# Reading a minibinder's interface with an M41 peptidase

We began with a 64-residue minibinder, three strands and a helix, set against a peptidase M41 domain-containing protein from Xanthobacter. All structures and outcomes here came from computation, and none from experiment.

The target: MIATPAHEIPLDIRRKAVAVHEAGHALVALLHKRDVTGAALHPPHGLSGETRFAGAGELVLDLNARADRHFIEDAIVILLAGQIAEAHYWKQLAPLYIPRIDSHRTDDAEIHALRSHFALGPEQQAMFMGYCTDKASRIVLHPNAQAAIAEIATTLVDTLSIGRAALDEILARHEVAEGRLKFARHPWERRV

The starting design: MDEADYLILIIKQRDEDGRTRYLLIVYLWGEGSRIFAYRLKDEETLEKVLRRVRERLRRLRRRR

Structure prediction before any mutation:
Amino acid sequence: MIATPAHEIPLDIRRKAVAVHEAGHALVALLHKRDVTGAALHPPHGLSGETRFAGAGELVLDLNARADRHFIEDAIVILLAGQIAEAHYWKQLAPLYIPRIDSHRTDDAEIHALRSHFALGPEQQAMFMGYCTDKASRIVLHPNAQAAIAEIATTLVDTLSIGRAALDEILARHEVAEGRLKFARHPWERRV
Amino acid sequence: MDEADYLILIIKQRDEDGRTRYLLIVYLWGEGSRIFAYRLKDEETLEKVLRRVRERLRRLRRRR
Repeated sequence: MIATPAHEIPLDIRRKAVAVHEAGHALVALLHKRDVTGAALHPPHGLSGETRFAGAGELVLDLNARADRHFIEDAIVILLAGQIAEAHYWKQLAPLYIPRIDSHRTDDAEIHALRSHFALGPEQQAMFMGYCTDKASRIVLHPNAQAAIAEIATTLVDTLSIGRAALDEILARHEVAEGRLKFARHPWERRV
Repeated sequence: MDEADYLILIIKQRDEDGRTRYLLIVYLWGEGSRIFAYRLKDEETLEKVLRRVRERLRRLRRRR
């Protein structure tokens, strides 16, 4: 399969892909109760963007504590959400446009930093990442989440930014709330 | 309306020797989203690096 050169992909298609990517981050972060303040596309072309968090503070996590390992797991799930949402968008446009996969370098670097401290062997690392990817996919590809992501992405393309209040309204409108998606609480996470 | 924010994330883990190792991650939002990660061998080094990070972040928030 031959990747479509970036200059052969219309600017509005590329901009929408970035918006979908950030919408994935914002949605999954909100479902994990992170303090999302908004999202934005960077001027002048919106070919990069960011999801923003309130975070003037310090957080200490101890990997010997299960709750802290879960927090890091959730962070990785949130980071994967962007590329999963974007990949789904491109898949719906295939075979018209087949983008290069390396558009996620910043998210991948952060995932690498977070996971590299666990000192797991290659097989265990693969199982862990498979688990995180499955969790992110189950949320992002849910029909309600897809509808919300599409609306967030449209807002981002139209106005270049979106705030927390608008994000909350969109998630509520599409019934994307804690307990509405299968993943709000995994059955075996509270087994004991 | 929200200004750019930051988060200092300190992840610690005791290794096989009983020594605590640290990963310091600094998330900086609002100016093109940046992260910085530091692997630090002990608490003394962590405190030195953390002091410098806090001072730099304090300056950046005043500018904004």

The binder's first strand paired, backbone to backbone, with target G57, L59, L61 and L63. Its other strands reached the target helix bearing E110, L114 and H117. Mutations always name binder residues.

## Trial 1: D5W, I8W

Binder D5 grazed target F53 and G55, while I8 paired with G57 and L59 and leaned on E58. Relative to the starting design, these mutations made the predicted interaction far weaker. The variant could not be placed reliably. Perhaps two tryptophans crowded the paired strand.

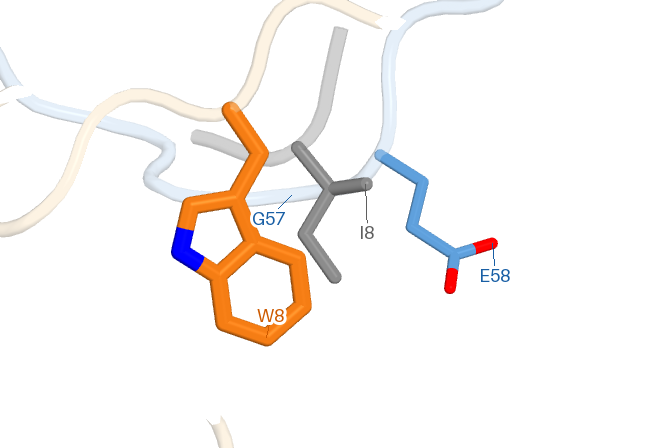
I8W beside target G57 and E58, with the old side chain gray, the new one orange and target residues blue. These views use one predicted model apiece and draw its polar contacts as dashes; the discussion ignores those that don't recur across predictions.

## Trial 2: Y22F, R54K

Binder Y22 had no lasting contact, and R54, on the helix, formed a salt bridge with target E58. For this pair, binding was expected to fall. No dependable pose emerged. Lysine keeps the charge but may have reached E58 less well, and Y22F could also have mattered.

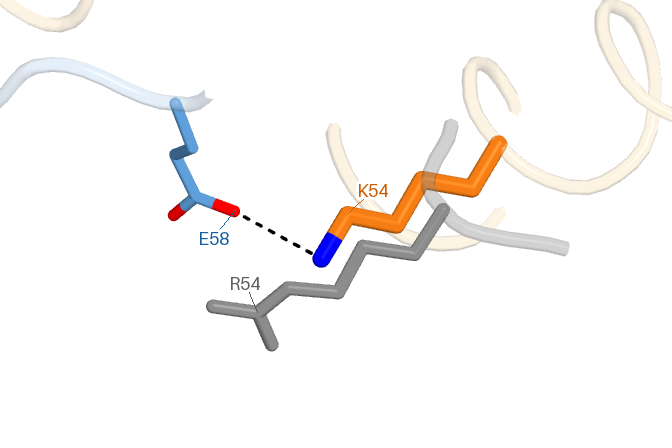
R54K beside target E58.

## Trial 3: I8Y, Q13W, A37M

Binder I8 lay in the paired strand, Q13 rested on target L63, and A37 brushed A113. Benchmarked against the running best, still the starting design, the variant ranked far lower for predicted binding. Its placement was uncertain. All three side chains grew, so crowding was again plausible.

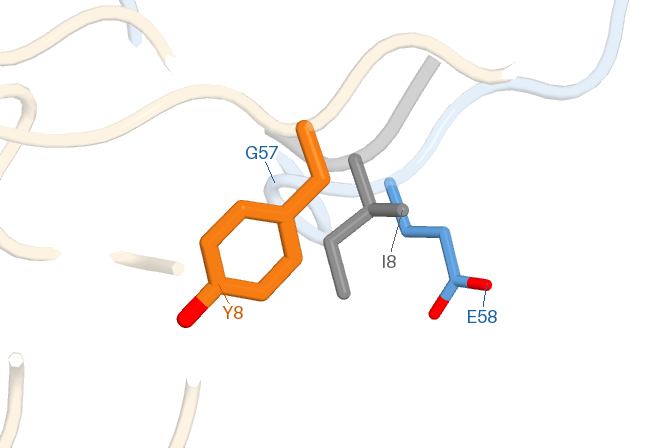
I8Y beside target G57 and E58.

## Trial 4: Y27K, F36L

On the second strand, binder Y27 lay against target E110 and hydrogen-bonded to it, while F36, on the third, had no regular partner. Compared with the running best, the variant's predicted binding was judged far better, and both mutations were kept.

K27 still lay against E110 and now formed a salt bridge with it. Binder I11 also gained contact with target H117, and W29 with E50. L36 stayed off the interface, making charge pairing the likelier explanation, though neither mutation was tested alone.

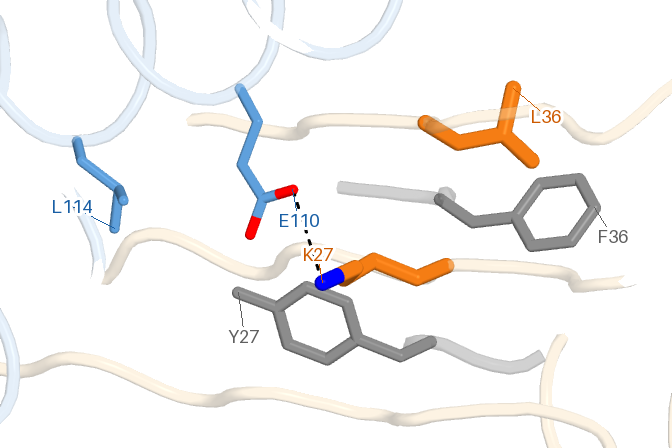
Y27K and F36L, with target E110 and L114.

## Trial 5: I10R, R63Q

Binder I10 paired with target L59 and L61 and pressed against V60, while R63 made no persistent contact. The predicted outcome for binding was a decline.

R10 kept those contacts and added a salt bridge to target E58. However, binder L9 lost target L61, I11 lost I72, and W29 lost E50. The extra charge pair apparently did not repay the lost packing.

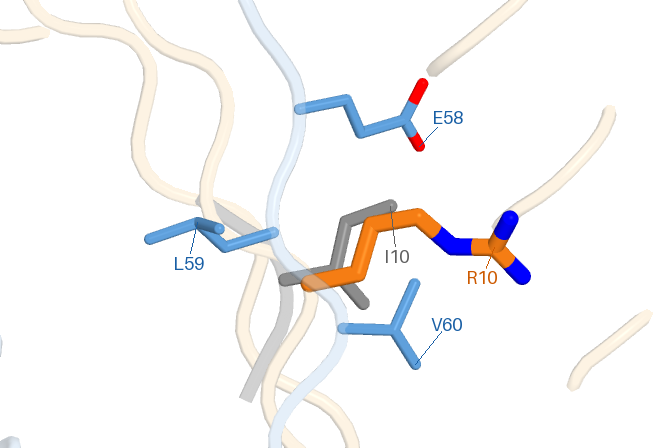
I10R among target E58, L59 and V60.

## Trial 6: K27Y, R39A

Binder K27 bridged to target E110, and R39, on the third strand, touched and hydrogen-bonded to S116. Relative to the running best, these mutations made the modelled interaction far weaker.

Y27 merely rested on E110, A39 had no stable partner, and the I11 and W29 contacts gained in trial 4 vanished. This supported a role for lysine, although losing R39 may have contributed.

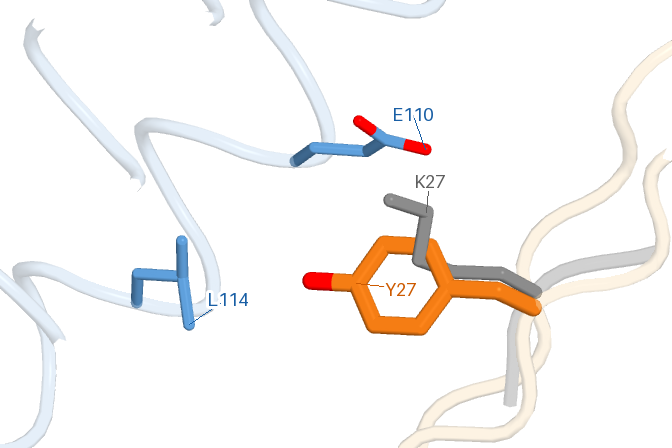
K27Y, with target E110 and L114.

## Trial 7: K12R, K27H

Binder K12 paired with target L61 and L63 and lay along D62, while K27 held E110. Here the model expected binding to fall sharply.

R12 gained a salt bridge with D62, but H27 offered E110 only a hydrogen bond, and binder W29 lost its bond to target T51. Histidine, shorter and mostly neutral, was probably a poor substitute for lysine.

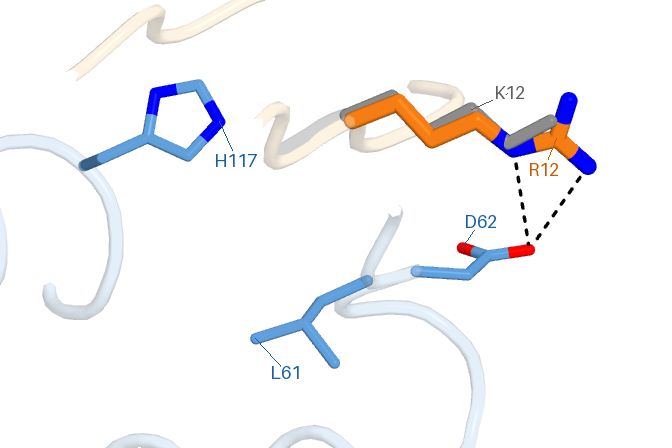
K12R among target L61, D62 and H117.

## Trial 8: Y6L, K27N, G30E

Binder Y6 skimmed target G57, K27 paired with E110, and the backbone of loop residue G30 bonded to E50. Against the running best, this variant ranked far lower for predicted binding. No trustworthy pose was found. It had given up one charge pair and put an acid near target E50, and either could have hurt.

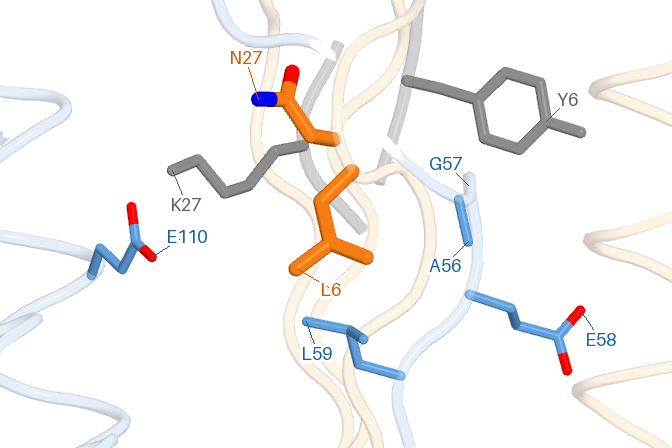
Y6L and K27N, laid onto the earlier design's pose, with target A56, G57, E58, L59 and E110.

## Trial 9: I8N, K12N, G30Y

Binder I8 and K12 both belonged to the strand pairing, and G30 bonded to target E50. The variant's computed binding was judged far worse, and its position remained unresolved. Asparagine is a poor strand former, and the loop may have needed glycine's flexibility.

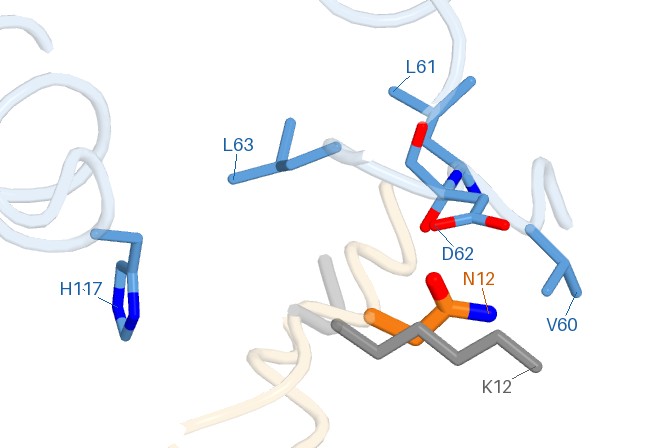
K12N among target V60, L61, D62, L63 and H117.

## Trial 10: Y6E, I35E, R39K

Binder Y6 lightly touched target G57, I35 sat against T106 and E110, and R39 bonded to S116. The predicted outcome was a steep decline in binding, with no reliable pose. An acid at binder position 35 could have repelled target E110, though the other mutations clouded that reading.

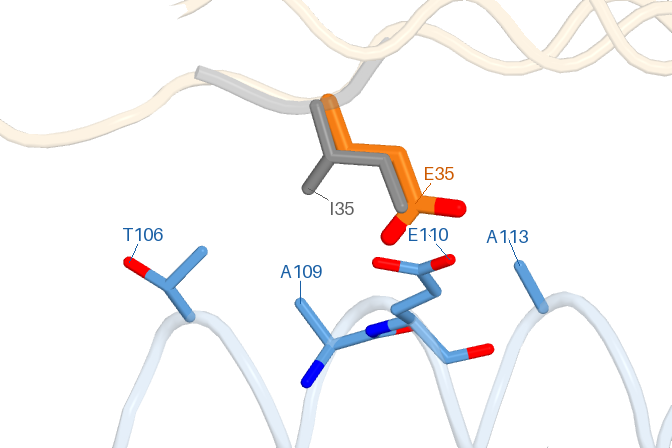
I35E among target T106, A109, E110 and A113.

## Trial 11: A4I, D5Q, I35L

Binder A4 shared a backbone bond with target F53, D5 now bridged to R52, and I35 contacted T106 and E110. Relative to the running best, these mutations made the predicted interaction stronger, and all three were carried forward.

I4 left the interface, Q5 only grazed target F53 and G55, and L35 settled against A109 and E110. Binder W29 traded target E50 and T51 for R52 and the F53 backbone, L23 gained L114, and R39 lost a hydrogen bond to S116. Better packing may have outweighed the lost polar contacts.

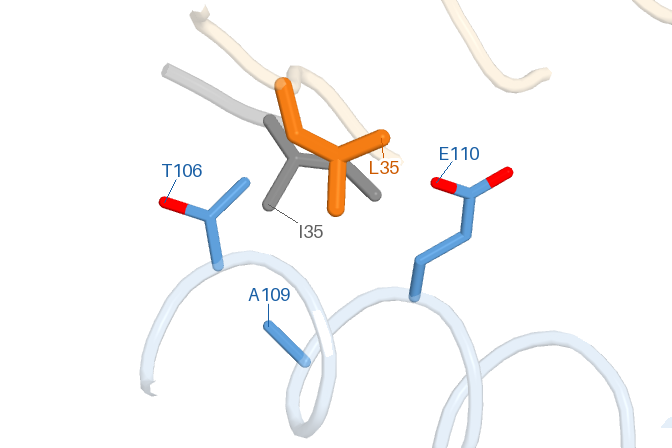
I35L among target T106, A109 and E110.

## Trial 12: L9E, K12R, E31S

Binder L9 nestled against target L59 and L61, K12 lay along D62, and E31 brushed E50. For this set, binding was expected to drop heavily. The complex could not be modelled with confidence. Putting a charge against two leucines was the likeliest cost.

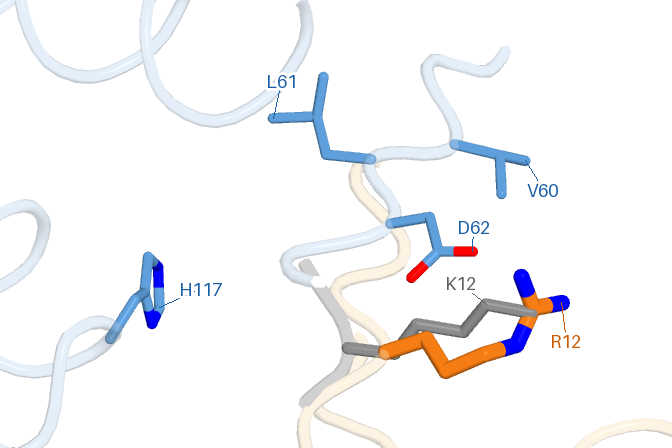
K12R among target V60, L61, D62 and H117.

## Trial 13: L9D, Q13H, R54L

Binder L9 met the same leucines, Q13 touched target L63, and R54 bridged to E58. Benchmarked against the running best, the variant ranked far lower for predicted binding, and its placement was unclear. An acid in the hydrophobic patch and the removal of R54's charge were both plausible causes.

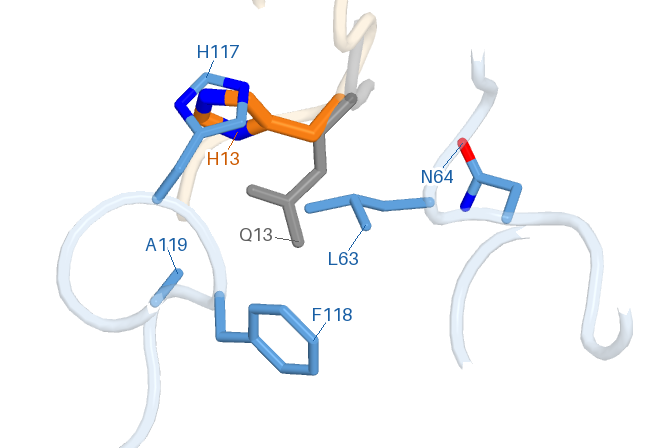
Q13H, laid onto the earlier design's pose, with target L63, N64, H117, F118 and A119.

## Trial 14: Y6N, L9V, R39Q

Binder Y6 rested on target G57, L9 on L59 and L61, and R39 now only skimmed A113 and S116. The variant's predicted binding was judged far worse.

The binder shifted, and N6 and V9 made only glancing contacts. Q39 reached target H117, while binder I11 lost it. Valine may have been too short to fill leucine's place.

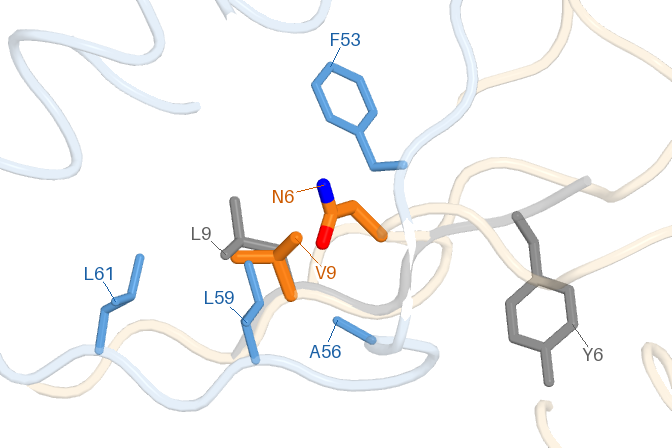
Y6N and L9V, with the old binder laid onto the new pose, beside target F53, A56, L59 and L61.

## Trial 15: Q13G, T20I

Binder Q13 leaned on target L63, and T20, on the second strand, had no consistent partner. The predicted outcome for binding was an improvement, and both mutations stayed.

G13 only brushed target L63 and H117, I20 remained off the interface, and binder R14 lost its bond to target N64. The contacts did not explain the gain.

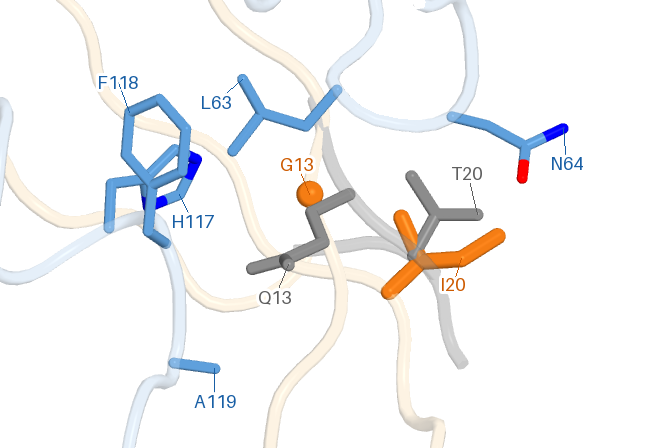
Q13G and T20I, with target L63, N64, H117, F118 and A119.

## What this target wants

The best design carried A4I, D5Q, Q13G, T20I, Y27K, I35L and F36L. It had a confidently modelled interface and far better predicted binding than the start.

Its sequence: MDEIQYLILIIKGRDEDGRIRYLLIVKLWGEGSRLLAYRLKDEETLEKVLRRVRERLRRLRRRR

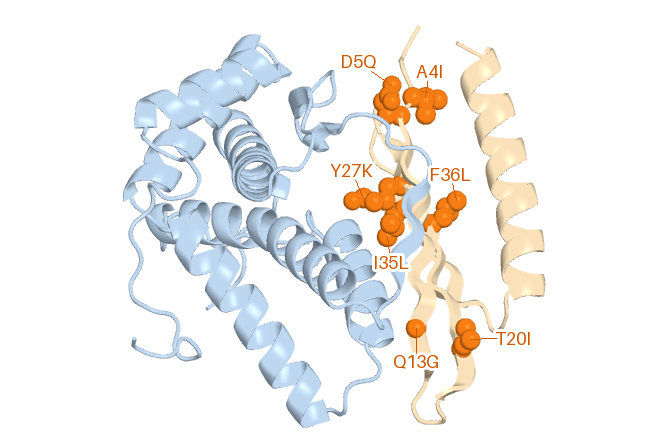
The final complex, with the target pale blue, the binder pale orange and side chains differing from the start as orange spheres.

The predictions favored a binder strand whose I8, I10 and K12 paired with the target backbone from G57 to L63. They favored hydrophobic side chains at binder positions 9 and 11 against target L59, L61, L63 and I72, and at 23, 25 and 35 against the target helix. Binder K27 supplied a positive charge for target E110, and R54 one for E58, while W29 and the loop after it held target E50, R52 and F53.

The predictions disfavored variants with aromatics or asparagine at binder position 8, acids or valine at 9, an acid at 35, or replacements for K27, G30 or R54. New salt bridges at 10 and 12 did not rescue their variants. Since mutations always came in groups, each of these preferences remained an inference.